The starting design is an antibody Fv that sits mainly along a helix of its target, a WGR domain-containing protein. Nothing here comes from a binding experiment: the structures and outcomes are all computed.

Target sequence: MSNIGFRPGVPASTEDDFEVLTSYRLKGYRRFFGRLRVVRKTDGKMLYPFEGAEDIGPFATQTEALAAAQIYGERIVEGDLANPEF

Starting Fv: VH: QVQLQQSGPRLVRPSQTLSLTCAISGDSVDNAAHLWSWIRQSPSRGLEWLGRTHYFVGWLNDYAVSVKSRITVNPDTSRNQFTLQLNSVTPEDTALYYCAREAVVLGPFKGYFDYWGQGTLVTVSS VL: QSALTQPASVSGSPGQSITISCTGTSSDVGNLRYVSWYQQHPDKAPKVLLYEVSKRPSGVSSRFSGSKSGNTASLTISGLQAEDQADYHCSSRGSGMQTVFGGGTKLTVL

Here is the predicted structure of the unmutated complex.
């Protein structure tokens, strides 16, 4: 038995306490979407994706889709540093 | 191909509002892949970032702490431009003002300013 | 708000290498993760030379290189040329989505 899926969190101290993974996917002609995953390494909490998260896109190019995912990842990290989720 | 064209008055009296406009061609102000900033430069302070606007799930603004109580950056999608409003100016706000696009290419936290407007010298004096 | 510290001026002769430093404080850029560098000639807007510490945009000479160690980023210009005489600015993303610039460095080519 293990009931360790969730417990009180350990807040991050710096941006280095996060893992931010970005990519893109194509879904239709010149319709690229950003893909993003943000994990807080201090306690393993997945901050993105979350239920109800909006699509990152569409964009005409993969470069734009990737850039948007990266910017949103940065905002999630900075938001959690300022006001951690638990 | 991306160009930023600035406009606005060069002389503003103390206590009034400084207003500048940056018109964008070759990109869209609501393109979530880029951020749109105002930066100023003076001999005593060098380059100083003032604030930005960015569209992603609504409009998001970030402002430098030093001007946070006085600044507004407003996007205008119909004209494809963004404006700077700086209230209650003093002679210390005399500077060369730039608008700039901020791009992120190969990772989060890696933003840089790839396109700049031509600059507008604004003098604040009576 | 924190600032990035640069030397006010540096000088070098044609053909030499010079290095310009950019040092952050511990509060915002004590973890200088991502630094960009801008070249500014008189009466011109700044132009990006390097981003992400060491990456060059298309069209920027390989004579410009960048590195980072601890809280200090460095711009190195090798094979110094007369047209390199300009102001150089570093920039980084600080905490809370802030952006900060260094005070600028005037490079004189003798």
């Amino acid at each position: 038995m293990s009931n360790i899926g969730f417990r009180p969190g350990v807040p991050a101290s710096t941006e280095d306490d996060f893992e931010v993974l970005t990519s893109y996917r194509l879904k239709g002609y010149r319709r690229f979407f950003g893909r993003l995953r943000v994990v807080r390494k201090t306690d393993g909490k997945m901050l993105y994706p979350f239920e109800g998260a909006e699509d990152i896109g569409p964009f005409a190019t993969q470069t734009e889709a990737l850039a948007a995912a990266q910017i949103y990842g940065e905002r999630i990290v900075e938001g959690d540093l300022a006001n951690p989720e638990f | 191909q991306v160009q930023l064209q600035q406009s606005g008055p060069r002389l503003v009296r103390p206590s009034q509002t400084l207003s500048l406009t940056c018109a964008i061609s070759g990109d869209s102000v609501d393109n979530a892949a880029h951020l749109w900033s105002w930066i100023r430069q003076s001999p005593s302070r060098g380059l100083e970032w003032l604030g930005r606007t960015h569209y992603f799930v609504g409009w998001l603004n970030d402002y430098a702490v030093s001007v946070k109580s006085r600044i507004t950056v407003n996007p205008d999608t119909s004209r494809n431009q963004f404006t700077l409003q700086l209230n209650s100016v003093t002679p210390e706000d005399t500077a060369l003002y730039y608008c700039a696009r901020e791009a992120v290419v190969l990772g989060p936290f890696k933003g840089y300013f790839d396109y700049w407007g031509q600059g507008t010298l604004v003098t604040v004096s009576s | 708000q924190s600032a990035l510290t640069q030397p006010a001026s540096v000088s070098g002769s044609p053909g030499q290498s010079i290095t310009i430093s950019c040092t952050g404080t511990s509060s915002d850029v004590g973890n200088l993760r991502y630094v960009s560098w801008y070249q500014q000639h008189p009466d011109k807007a700044p132009k990006v030379l390097l981003y992400e510490v060491s990456k060059r945009p298309s069209g920027v000479s390989s004579r410009f290189s960048g590195s980072k160690s601890g809280n200090t980023a460095s711009l190195t210009i090798s094979g110094l040329q007369a047209e390199d005489q300009a102001d150089y600015h570093c920039s980084s993303r600080g905490s809370g989505m802030q952006t900060v610039f260094g005070g600028g460095t005037k490079l004189t080519v003798l």

Binder residues carry HC or LC for the heavy or light chain, and unprefixed residues are the target's. Numbering runs sequentially along each chain rather than by an antibody scheme.

CDR-H1 covers one end of the helix, with HC A32 against F59 and HC N31 and HC A33 at E64. In the middle, HC L35, HC H54 and HC V104 gather around I71, while HC F56 lies against I56 and Y72. CDR-H3 runs past Q70 and E74. The far end is more charged: HC D62 pairs with R75, LC R93 with E74, and LC R33 with E15 and D16 on a neighbouring loop. Each variant is compared with the parent, meaning the best design so far.

## Variant 1: LC N31R

Introduce LC N31R and what you get is a large improvement in predicted binding. The CDR-L1 asparagine only grazes T14, whereas arginine lies against it and forms a salt bridge with E15. A long, positive side chain plausibly suits this acidic loop, though adjustments elsewhere may contribute, including a new hydrogen bond from the HC A32 backbone to E64. This becomes the parent.

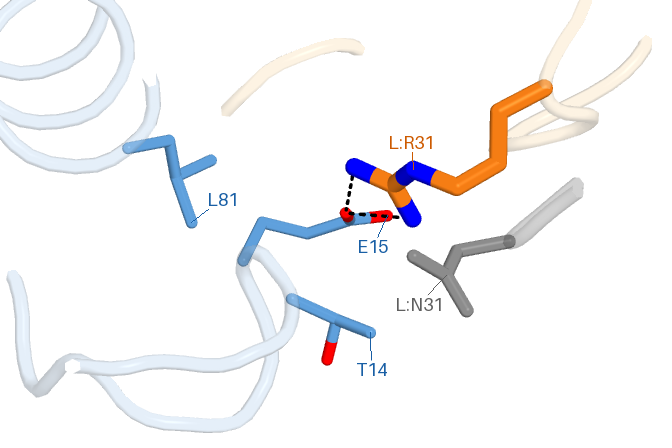
LC N31R beside T14 and E15, with the old binder overlaid on the new pose, the old side chain gray, the new one orange and target residues blue. These views use one predicted model apiece and draw its polar contacts as dashes; the description keeps to bonds found in a majority of the models.

## Variant 2: HC L60F and HC P108R

HC L60F with HC P108R is a predicted loss for binding. Phenylalanine rests on R75 as leucine does, and the CDR-H3 arginine keeps proline's contacts with V20 and E74 while adding a hydrogen bond to the E15 backbone. But the pose shifts, parting HC A32 from E64 and HC F56 from A68, which may outweigh the new bond. Neither swap is kept.

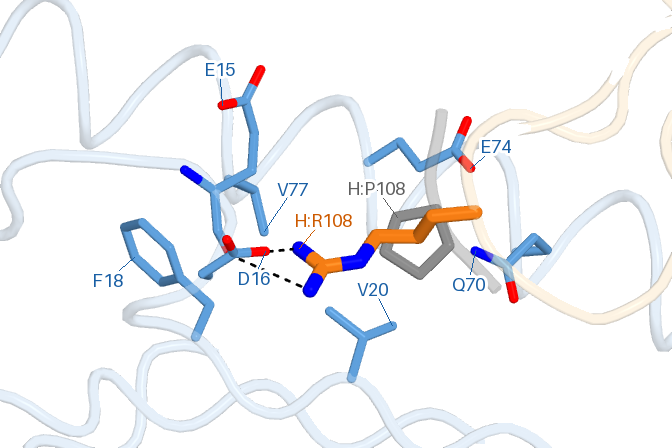
HC P108R with E15, V20, Q70 and E74.

## Variant 3: HC F56V and HC G111Y

Carrying HC F56V and HC G111Y, the Fv is predicted to bind more strongly than the parent. In CDR-H2, the smaller valine gives up I56 for I71 while staying on A68 and Y72. In CDR-H3, where glycine has no lasting contact, tyrosine lies against I71 and E74 and hydrogen-bonds to the latter. Both add cover around the hydrophobic I71, so the credit can't be split. The pair goes into the parent.

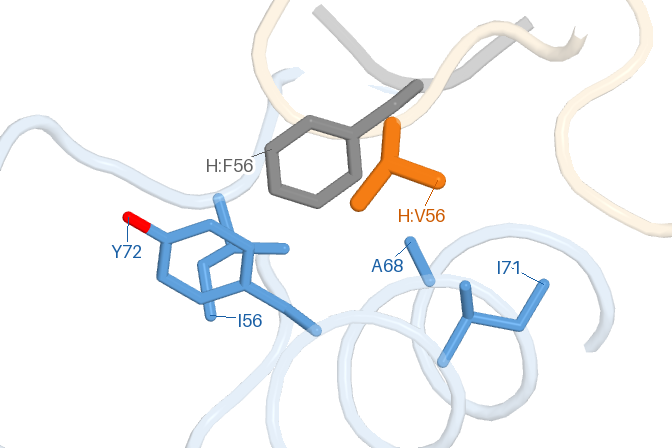
HC F56V among I56, A68, I71 and Y72.

## Variant 4: HC A32L

Honestly, the HC A32L mutant looks like a big step backward in the predictions. Alanine tucks against F59 and E64, with its backbone bonded to E64. Leucine may be too bulky for that spot, but this variant has no reliable pose in which to check. The parent stands.

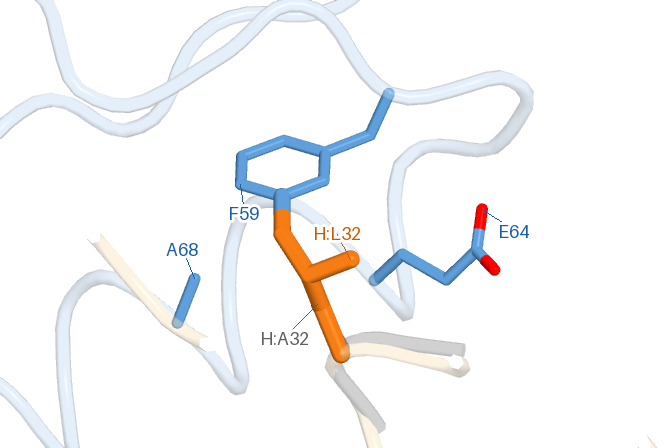
HC A32L near F59, E64 and A68.

## Variant 5: HC A32N and HC A33L

Introduce HC A32N and HC A33L and you get a steep decline in modelled binding. Asparagine still meets F59 and hydrogen-bonds to the E64 backbone, but leucine leaves E64 and only brushes A67. HC L35 and HC Y111 both come off I71, suggesting that the bulkier CDR-H1 disturbs the centre of the interface. Both swaps are dropped.

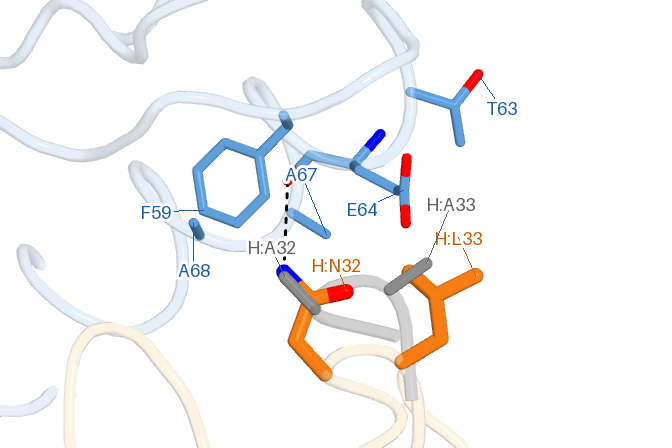
HC A32N and HC A33L beside F59, E64 and A67.

## Variant 6: HC A32L and HC P108K

HC A32L plus HC P108K is a heavy loss for predicted binding. Leucine reaches A68 as well as F59 and E64, but the backbone bond to E64 is gone. Lysine, like proline, hardly engages the target. Again HC L35 and HC Y111 leave I71, and HC G107 loses its bond to Q70. Given how it fares on its own, the leucine is the likelier cause. The parent stays.

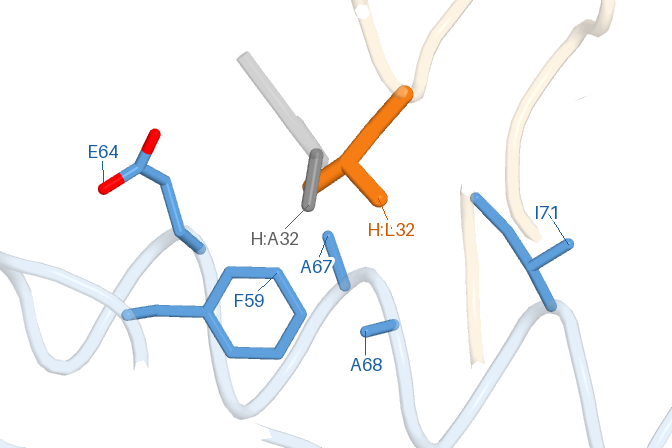
HC A32L with F59, E64, A68 and I71.

## Variant 7: HC A32L and HC V104W

Carrying HC A32L and HC V104W, the Fv is expected to be a much weaker binder than the parent. Locally both side chains gain, with leucine adding A67 and A68, and tryptophan adding Q70 and a hydrogen bond to E74. Yet the backbone bonds from HC position 32 to E64 and HC G107 to Q70 disappear, HC L35 leaves I71, and HC V56 leaves Y72. The bulk seems to unseat its neighbours, and neither swap is kept.

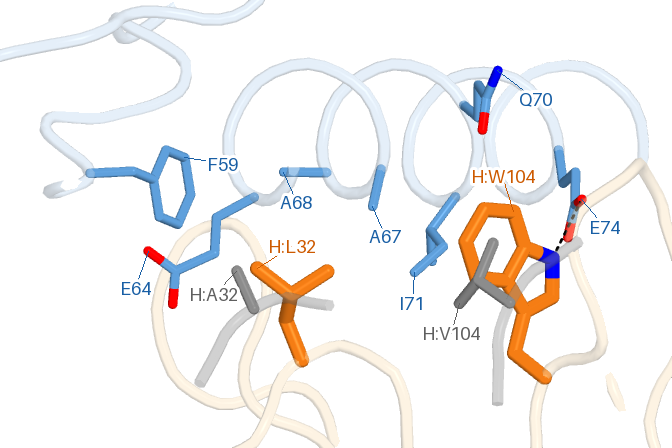
HC A32L and HC V104W along F59, E64, A67, Q70, I71 and E74.

## Variant 8: HC A32Y

The HC A32Y mutant honestly looks like a major setback for computed binding. Its pose is too uncertain to read contacts from. An aromatic ring probably can't fit where alanine's methyl meets F59 and E64, and the parent keeps its alanine.

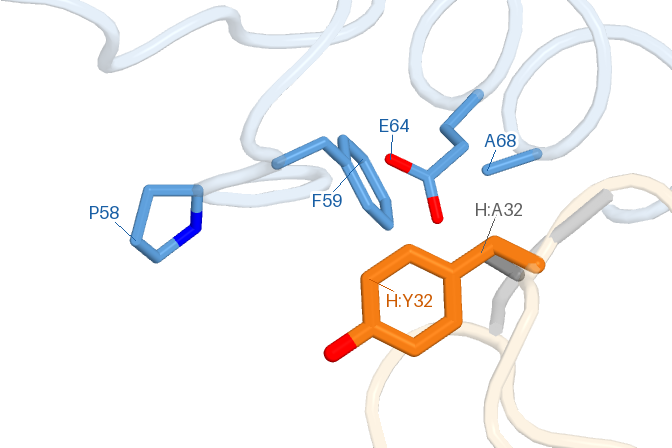
HC A32Y near P58, F59, E64 and A68.

## Variant 9: HC A32V and LC R33N

Put in HC A32V and LC R33N and predicted binding falls sharply. Valine adds contact with A68 but forfeits the backbone bond to E64, and HC L35 comes off I71. The neutral asparagine loses arginine's salt bridges to E15 and E78, while HC F109 gives up E15 and its backbone bond to E74. Either swap could be responsible, and both are dropped.

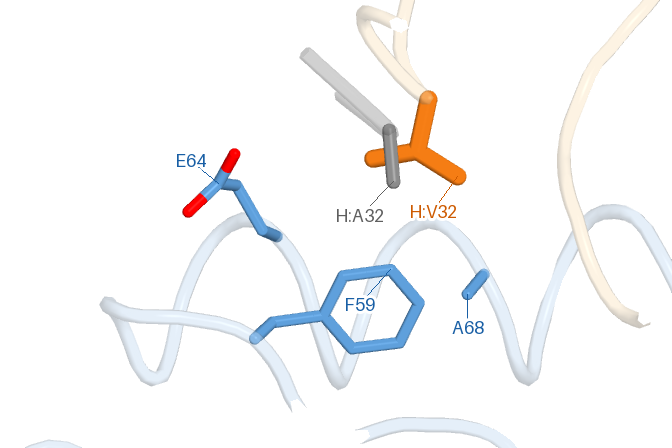
HC A32V beside F59, E64 and A68.

## Variant 10: HC G107Y and LC R31V

HC G107Y with LC R31V is roughly binding-neutral in the predictions. Tyrosine skims L66 and lacks glycine's backbone bond to Q70, and valine loses the salt bridge to E15. New contacts from HC F109 to Q70 and LC R93 to E74 might compensate, but they don't fully explain the tie. The LC R31 bridge appears dispensable in this setting. The parent is unchanged.

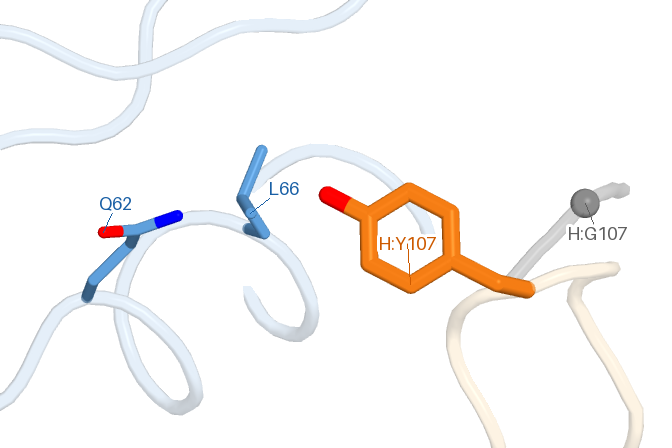
HC G107Y near Q62 and L66, with the old binder overlaid on the new pose.

## Variant 11: HC A33H and HC Y111F

Carrying HC A33H and HC Y111F, the Fv is modelled as a weaker binder than the parent. Histidine keeps E64, reaches A67 and hydrogen-bonds to T63. Phenylalanine, however, holds none of tyrosine's contacts with I71 and E74, and HC L35 also leaves I71. The hydroxyl's bond to E74 may be what anchors the ring, although the histidine could share the blame. Neither is kept.

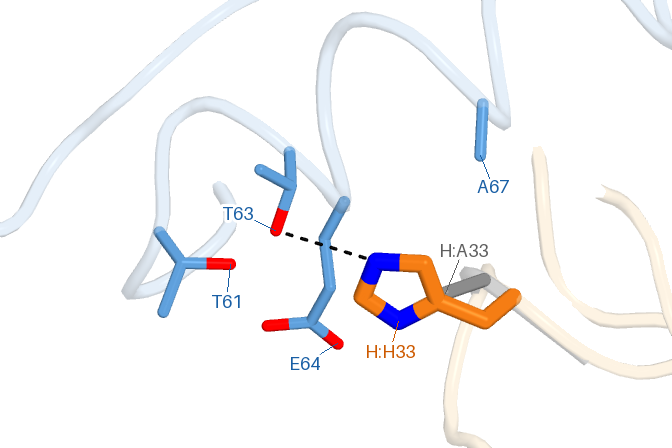
HC A33H with T63, E64 and A67.

## Variant 12: HC A33E and LC S95L

Honestly, the mutant with HC A33E and LC S95L looks like a wash for predicted binding. Glutamate stays against E64 despite the like charge and also touches T63. In CDR-L3, leucine makes the same glancing contact with E78 as serine. With little else changing, both positions seem to have some slack. The parent stands.

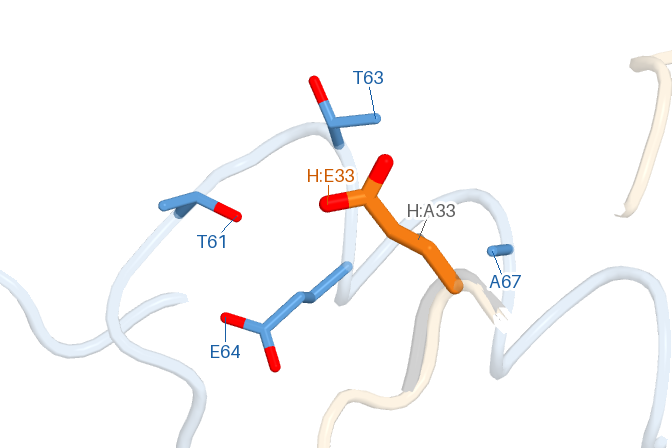
HC A33E with T63, E64 and A67.

## Variant 13: HC V57L and LC R33K

Introduce HC V57L and LC R33K and you get no real shift in computed binding. Leucine keeps Y72 but loses E54 and I56. Lysine rests on E15 and pairs with D16, replacing arginine's bridges to E15 and E78. Meanwhile LC R31 picks up E78 and LC R93 picks up E74, so the charges may simply be trading partners. The swaps aren't carried forward.

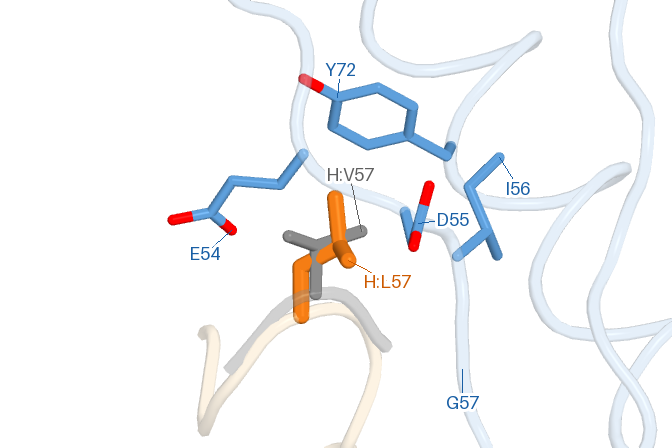
HC V57L near E54, I56 and Y72.

## Variant 14: HC H54Y and HC P108S

HC H54Y with HC P108S is a gain for predicted binding. Tyrosine preserves histidine's contact with I71 and hydrogen bond to R75, and it also lies against R75, as aromatic rings often do with arginine. Serine, like proline, stays at the fringe of the interface. The contacts point toward the tyrosine, though no variant isolates it. Both swaps join the parent.

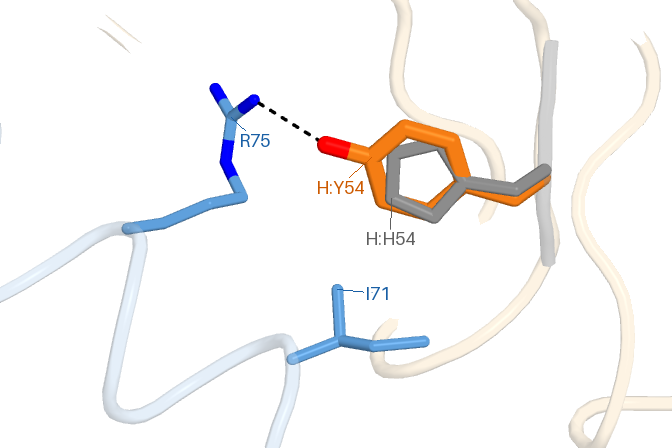
HC H54Y beside I71 and R75.

## Variant 15: HC Y54W and LC R31Y

Carrying HC Y54W and LC R31Y, the Fv is predicted to bind far more weakly than the parent. Tryptophan still covers I71 and R75 but makes no hydrogen bond. The LC tyrosine touches E15 and bonds to E78, giving up T14 and the E15 salt bridge, and HC F109 loses its backbone bond to E74. The added aromatic surface apparently doesn't repay those polar losses, so the parent stays.

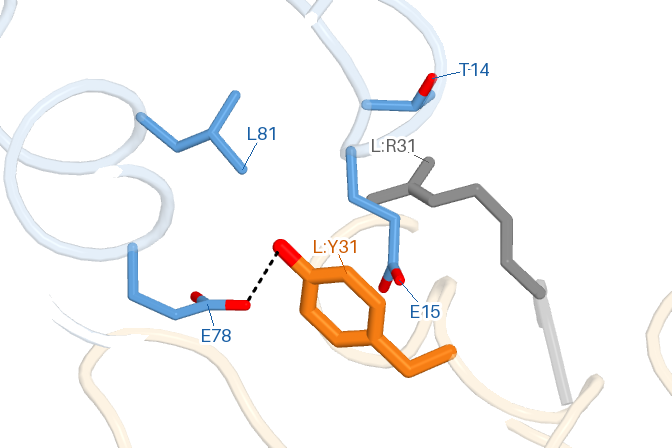
LC R31Y among T14, E15 and E78.

## Variant 16: HC N31K and HC V105Y

Frankly, the mutant with HC N31K and HC V105Y looks like a step backward in the predictions. Lysine touches E64 as asparagine does, without forming a salt bridge. Tyrosine only grazes Q70, where valine has a backbone bond. HC A32 also loses its bond to E64, so disturbed backbone contacts are a plausible cause. Both swaps are dropped.

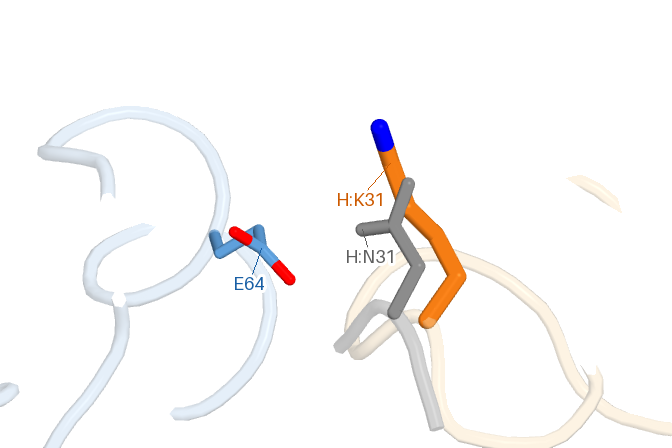
HC N31K next to E64.

## Variant 17: HC V56F and HC K110R

Introduce HC V56F and HC K110R and what you get is a decline in modelled binding. Phenylalanine regains I56 at the expense of I71, while HC V57 leaves Y72 and HC Y54 no longer lies against R75. Arginine, like lysine, scarcely meets Q70. Together with variant 3, this suggests valine fits better, though both comparisons include another swap. The parent stands.

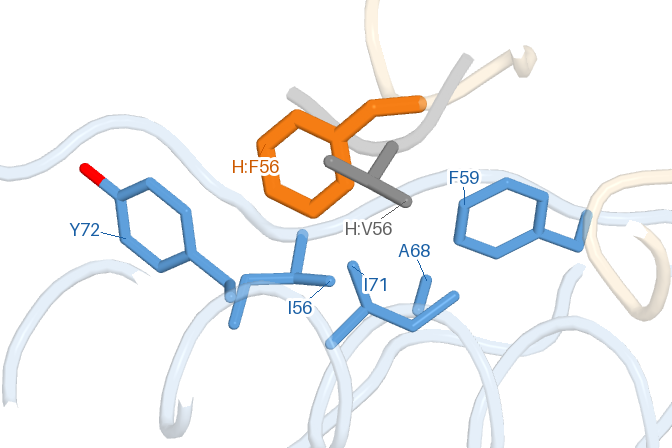
HC V56F among I56, A68, I71 and Y72.

## Variant 18: HC F109R and LC G96D

HC F109R with LC G96D is predicted to be about binding-neutral. Arginine keeps E15 but loses phenylalanine's contacts with E74 and E78, and forms no salt bridge. Aspartate retains glycine's backbone bond to E78. New contacts, including a backbone bond from HC S108 to Q70, may offset the losses. Neither swap is kept.

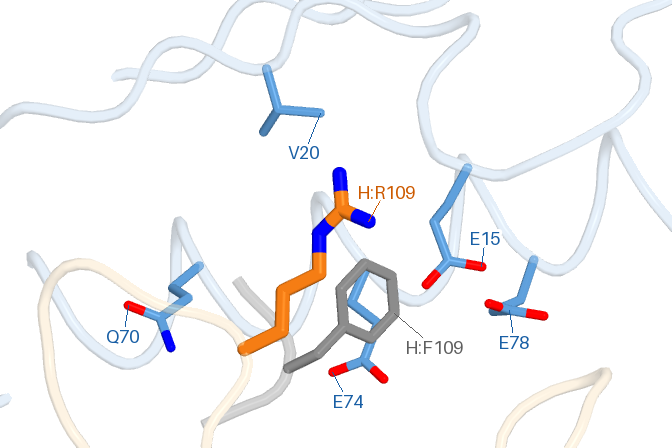
HC F109R near E15, Q70, E74 and E78.

## The best design and what the target wants

The best design overall is variant 14, which carries LC N31R, HC H54Y, HC F56V, HC P108S and HC G111Y. It is predicted to bind far better than the start, and its interface is modelled with confidence.

Final Fv: VH: QVQLQQSGPRLVRPSQTLSLTCAISGDSVDNAAHLWSWIRQSPSRGLEWLGRTYYVVGWLNDYAVSVKSRITVNPDTSRNQFTLQLNSVTPEDTALYYCAREAVVLGSFKYYFDYWGQGTLVTVSS VL: QSALTQPASVSGSPGQSITISCTGTSSDVGRLRYVSWYQQHPDKAPKVLLYEVSKRPSGVSSRFSGSKSGNTASLTISGLQAEDQADYHCSSRGSGMQTVFGGGTKLTVL

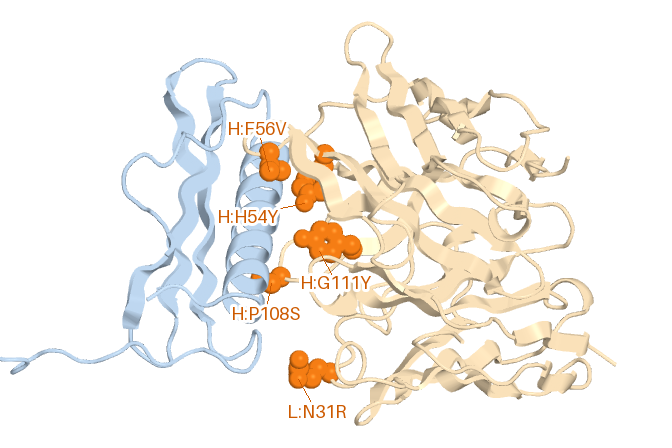
The whole final complex, with the target pale blue, the binder pale orange and side chains that differ from the start as orange spheres.

The predictions favor close packing around I71 from HC L35, HC V104 and a compact hydrophobic residue such as HC V56. Beside these, they favor rings that can also hydrogen-bond: HC Y54 toward R75 and HC Y111 toward E74. The preferences at HC 54, 56 and 111 all rest on paired swaps.

At the acidic patch around E15 and E78, positive side chains at LC 31 and LC 33 are favored. Arginine at LC 31 is the only gain shown by a swap on its own, although one paired variant does about as well without it. HC 33, HC 57, HC 109, LC 95 and LC 96 each tolerate some change.

Above all, the predictions favor keeping alanine at HC 32, against F59 and E64, since every variant with something larger there fares far worse. They also argue against bulk that gains local contacts while pulling neighbours off I71, and generally against disturbing the backbone bonds to E64 and Q70.